The target is a RelE/ParE family toxin from a type II toxin-antitoxin system in Rhodobacterales: MKLHLKPRARADLLAIRAWGEDTWGPQRSREFLEGLIEAIERLLEFPHLGRARPAFFPGLRSIRYRGYVIFYIPEADRIEVIAVLHERRNQAALDFASRVEES

The starting binder is a nanobody, numbered sequentially along its chain: QVQLQESGGGLVQAGGSLRLSCTVSGRTSSLYAMGWFRQAAGKGREFVAAMRGYDDKTYHTDSVKGRFTISKDSAKNTMYLQMNSLKPEDTAVYYCAHDEFGVDVYDPDGYDNWGQGTQVTVSS

The site spans target strand residues K2 to L5 and neighboring helices, where hydrophobic L13, L14, L33 and I37 lie among charged R10, R17, E34 and E41. Every structure and outcome here is a model-based prediction, untested by experiment. The starting binder is our first lead.

Q: In CDR3, F101 packs against target R10, L13, L14 and I37, and V103 against target L3 and L5. Does F101T/V103N hold on more tightly?

A: Seemingly not; its predicted grip loosens, and no reliable pose emerges. Two polar side chains probably suit this greasy patch poorly, though their effects can't be separated.

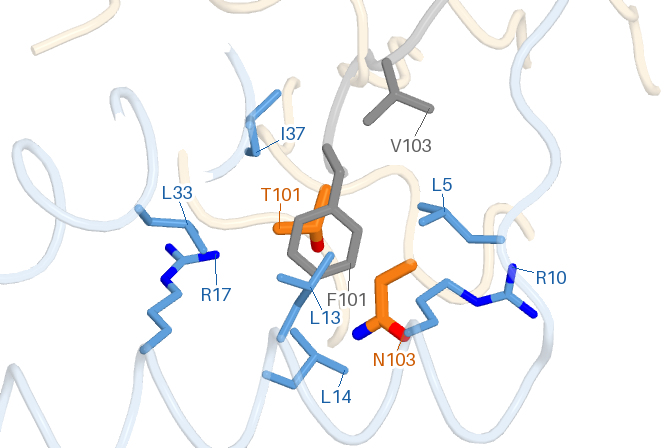
F101T/V103N near target L5, L13, L14 and I37, with old side chains gray, new ones orange and target residues blue. Dashes in these pictures mark polar contacts in a single prediction; some don't hold up in repeat predictions, and the text doesn't count them.

Q: CDR3's E100 forms a salt bridge with target R17. If we keep only improvements, does E100L qualify?

A: It doesn't; predicted binding goes down, and the placement becomes uncertain. Leucine cannot pair with arginine's charge, which may matter in this version of the binder.

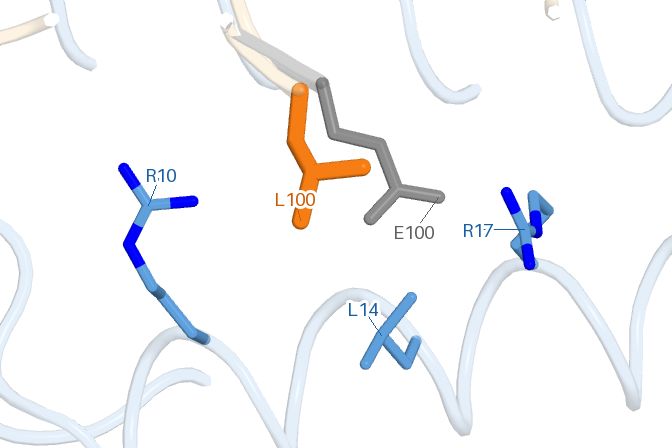
E100L laid onto the earlier pose, near target R10, L14 and R17.

Q: D109, also in CDR3, pairs with target K2. If we swap in D109H, does the binder hold on any differently?

A: Yes, it is predicted to lose hold, with no dependable pose. Mostly neutral histidine is probably a poor partner for lysine.

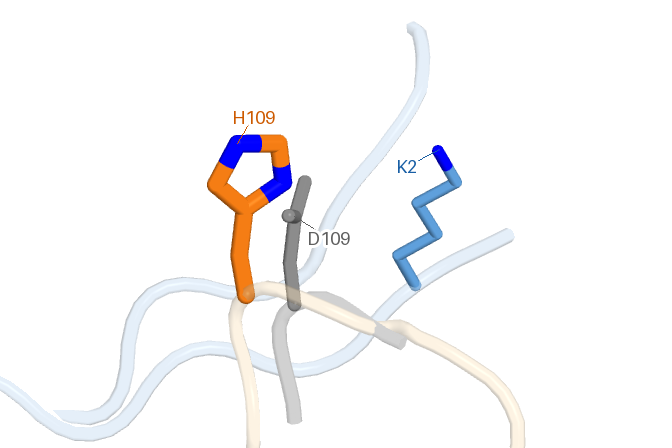
D109H beside target K2.

Q: Nearby D107 both rests against target K2 and forms a salt bridge with it. Does D107M improve affinity?

A: No, predicted affinity drops, and the docking is unclear. Methionine could preserve packing but not charge pairing, so the charge seems to matter.

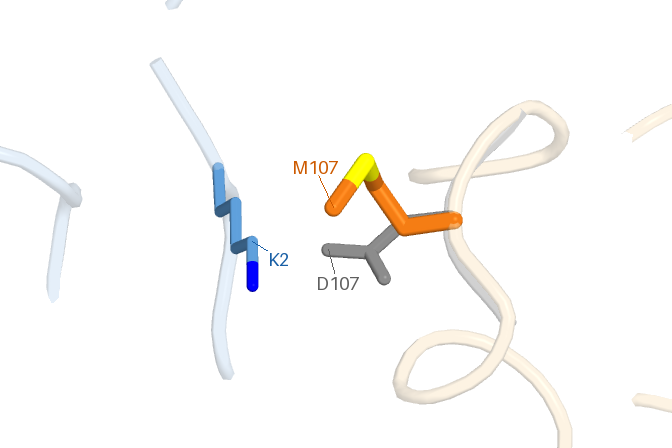
D107M laid onto the earlier pose, beside target K2.

Q: CDR1's L31 lies against target L33 and E34, while CDR3's D104 only grazes target M1, K2, L3 and L44. Is L31I/D104S a help, a hindrance or neither?

A: Neither, by prediction, so we leave it behind. I31 packs against target R30 and L33, and S104 hydrogen bonds to the target's L3 backbone. These may simply be even trades.

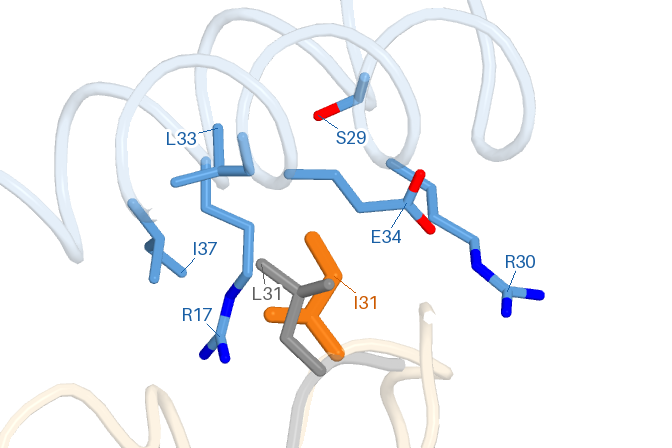
L31I near target R30, L33 and E34.

Q: D99 in CDR3 makes a salt bridge with target R10. Does D99F grip more tightly?

A: Seemingly not; the modelled grip loosens and the pose is left in doubt. A bulky, uncharged ring likely cannot replace the acid's attraction to arginine.

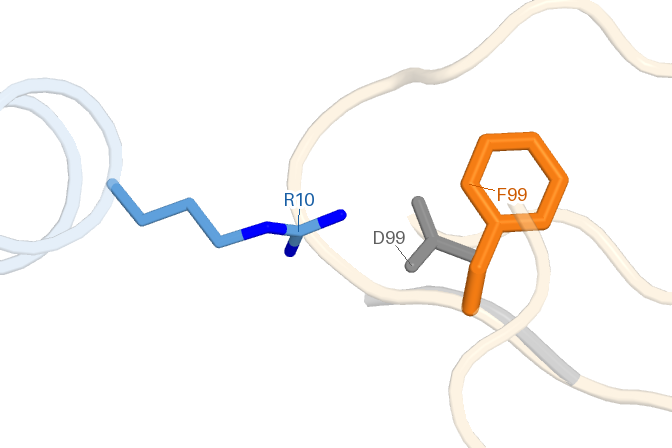
D99F laid onto the earlier pose, beside target R10.

Q: D99Q/G102E alters that same partner of target R10, plus a CDR3 glycine that brushes target E41. Does it make the cut?

A: It doesn't; computed binding falls, without a trustworthy pose. Glutamine gives up the charge, while glutamate may crowd the loop or repel target E41. Either substitution could be responsible.

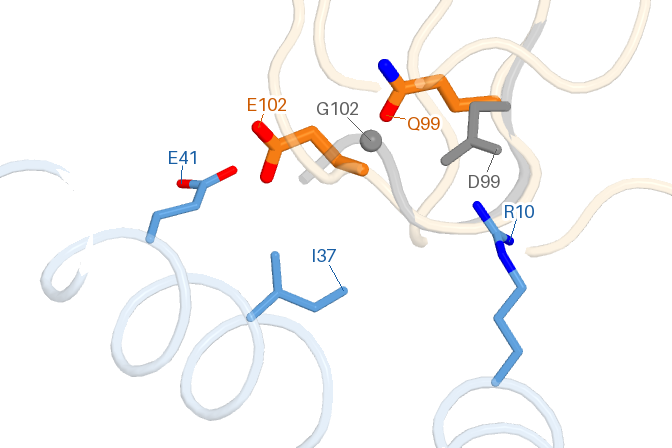
D99Q/G102E laid onto the earlier pose, near target R10, I37 and E41.

Q: F101K/D107N replaces the ring on the target's hydrophobic patch and an acid paired with target K2. Does the hold change?

A: Yes, it is predicted to weaken sharply, and no convincing pose is found. Placing lysine among leucines and near target R10 is probably costly, and asparagine sacrifices a salt bridge too.

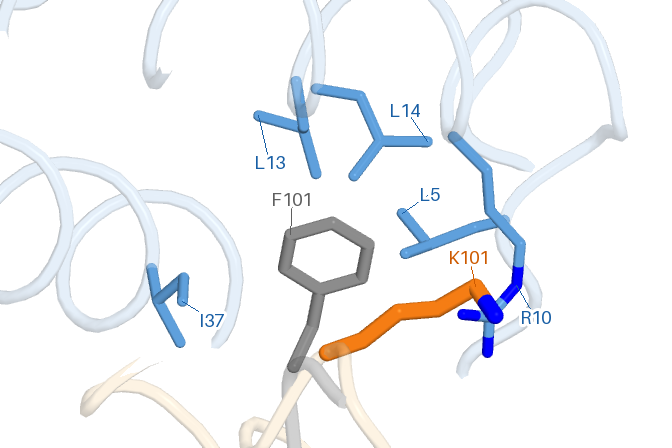
F101K laid onto the earlier pose, near target R10, L13, L14 and I37.

Q: G102 makes only that glancing contact with target E41. Does G102L improve affinity?

A: No, expected affinity drops, and the binding position is unresolved. The loop may need glycine's small size or backbone freedom here.

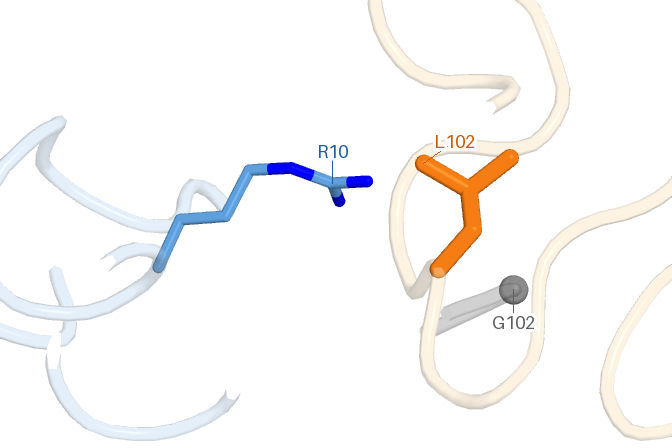
G102L near target R10.

Q: What is the verdict on F101L, at the residue covering target R10, L13, L14 and I37?

A: A predicted help, and this mutant becomes the current lead. L101 keeps the first three contacts and lets go of target I37. Binder E100 now packs against target R17 and binder D104 against target L3, though binder D55 comes near the like-charged target E34. Leucine stays hydrophobic, unlike threonine or lysine, and its smaller size may let the loop settle.

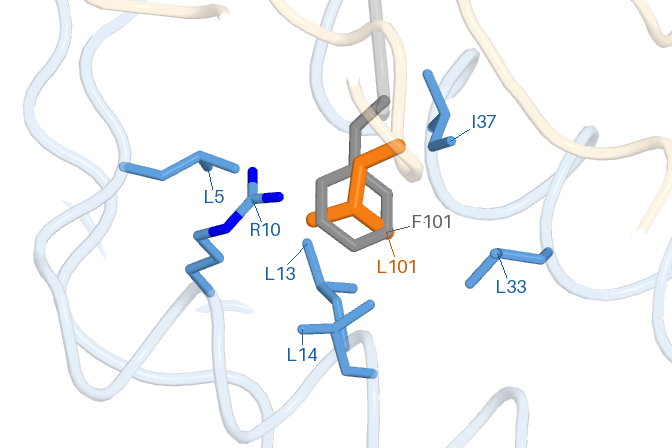
F101L among target R10, L13, L14 and I37.

Q: D56 in CDR2 has no consistent contact with the target. Does D56G tighten the hold?

A: Seemingly not; the predicted grip stays similar, and the lead stands. G56 makes no lasting contact either. Binder K57 gains a salt bridge with target E38, and binder D55 loses its unfavorable approach to that residue, but binder Y54 stops packing against target E34. The shifts may cancel out.

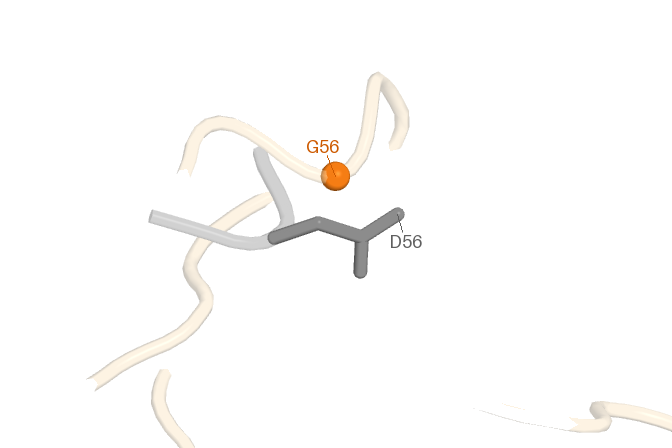
D56G, with no target residue close enough to draw.

Q: G102 skims target E41, and V103 now packs against target L3, L5 and I37. Does G102S/V103A earn a place?

A: It doesn't; predicted binding goes down, and the binder adopts a different pose. S102 makes a backbone hydrogen bond with target R10, and A103 sits against target L14. Alanine may be too small for valine's spot, or the loop may miss its glycine.

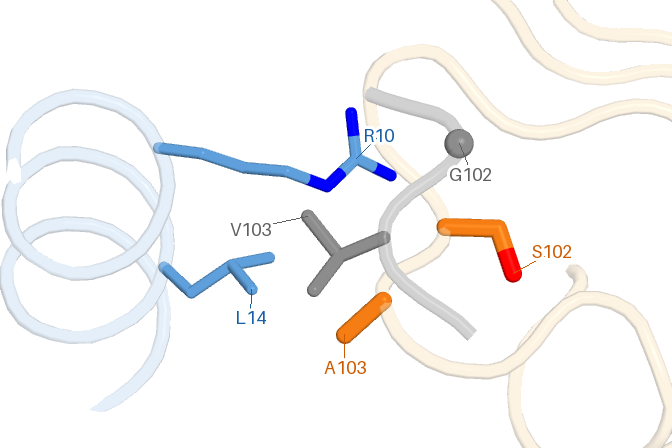
G102S/V103A near target R10 and L14, with the old binder laid onto the new pose.

Q: In the current lead, neither CDR1's L31 nor CDR3's V105 touches the target consistently. Does L31P/V105F change the hold?

A: Yes, it is predicted to hold on better, and it becomes the current lead. P31 packs against target L33, E34 and I37, while F105 only brushes target E41. Binder D104 trades packing on target L3 for a hydrogen bond to the L5 backbone, and binder Y106 meets target K2. Binder Y54 shifts from target R30 to E38, and binder D55 leaves target E34. Proline may brace CDR1 against the helix, but neither substitution is tested alone.

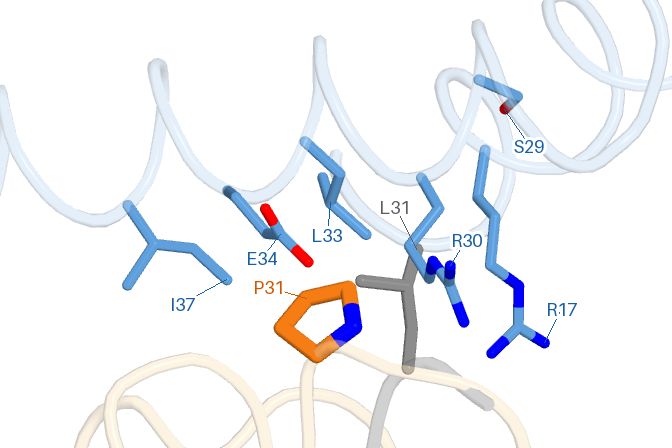
L31P near target L33, E34 and I37.

Q: P108 in CDR3 makes no regular target contact. Does P108A improve affinity?

A: No, computed affinity is steady, so the lead keeps its proline. A108 also stays clear of the target, although binder E100 picks up packing against target L14. This position seems to contribute little directly.

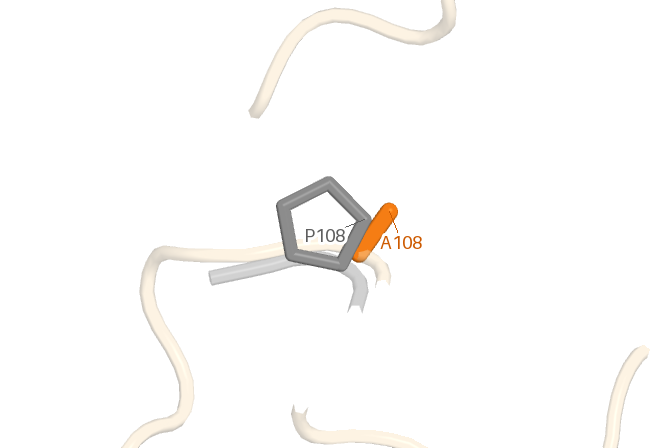
P108A, with no target residue near enough to show.

Q: CDR2's G53 has no stable target contact, and E100 still pairs with target R17. Is G53L/E100L a help, a hindrance or neither?

A: A help, by prediction, making this the current lead. L100 packs against target L14 and makes a backbone hydrogen bond with target R17, while L53 has no steady contact. Binder Y32 gains packing on target R17, binder Y54 moves from target E38 back to R30, and binder D112 loses its salt bridge to target R10.

E100L alone was unfavorable in the starting binder. Perhaps the intervening substitutions position leucine better, or L53 helps indirectly; the contacts don't settle which.

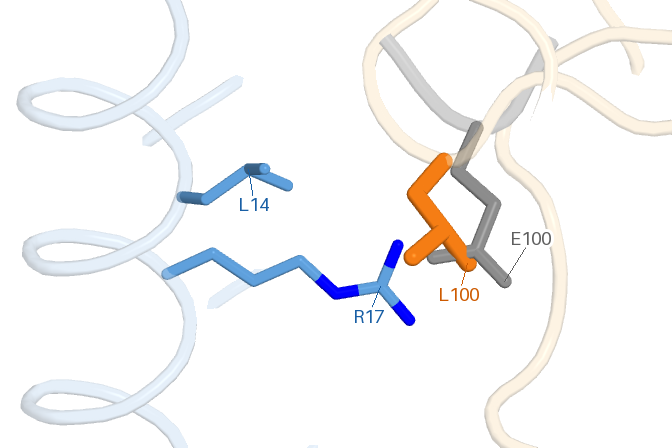
E100L beside target L14 and R17.

Q: CDR1's Y32 packs against target R17, R30 and L33, and V103 against target L3, L5 and I37. Does Y32F/V103I hold on more tightly?

A: Seemingly not; its predicted grip loosens, and the lead is unchanged. F32 adds target E34 and I37 to its contacts, and I103 keeps valine's partners. Binder D112 regains target R10, while binder Y54 loses target R30. These contacts don't explain the decline.

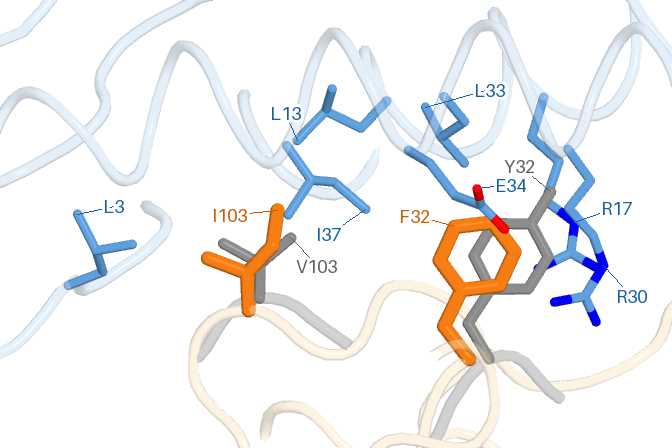
Y32F/V103I near target L3, R17, R30, L33 and I37.

The best design overall carries L31P/G53L/E100L/F101L/V105F: QVQLQESGGGLVQAGGSLRLSCTVSGRTSSPYAMGWFRQAAGKGREFVAAMRLYDDKTYHTDSVKGRFTISKDSAKNTMYLQMNSLKPEDTAVYYCAHDLLGVDFYDPDGYDNWGQGTQVTVSS

It is predicted to bind far better than the start, with moderate confidence in the modelled interface.

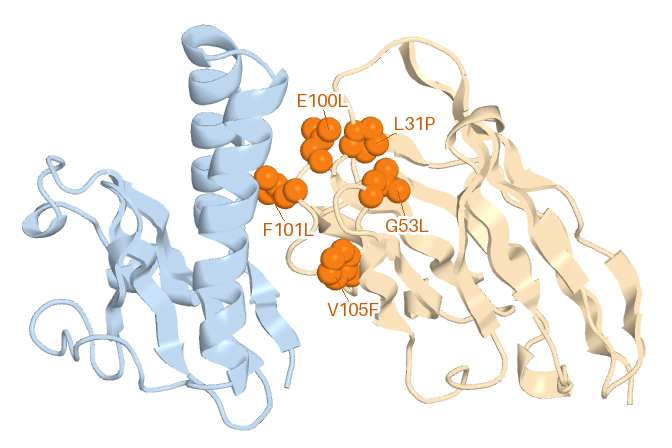
The final complex, with the target pale blue, the binder pale orange and the substituted side chains as orange spheres.

The predictions favor a hydrophobic center in CDR3: leucine at binder position 101 against target R10, L13 and L14, and valine at 103 against target L3, L5 and I37. Leucine at 100 adds packing on target L14, but succeeds only alongside other substitutions. P31 and F105 are likewise supported only as a pair.

Around that center, the final model uses aromatic side chains against long charged ones: binder Y32 on target R17 and R30, Y54 on target R30 and E34, and Y106 on target K2. Binder R52 pairs with target E41, and binder D104 pairs with target R10 while hydrogen bonding to the L5 backbone. Binder S30 adds a backbone hydrogen bond with target R17.

The predictions disfavor replacing binder G102 and, on the evidence of paired substitutions, putting polar or charged residues at 101 or changing V103. They also favor keeping the acids at binder positions 99, 107 and 109: removing any of them hurts the starting design, although their salt bridges are not evident in the final model.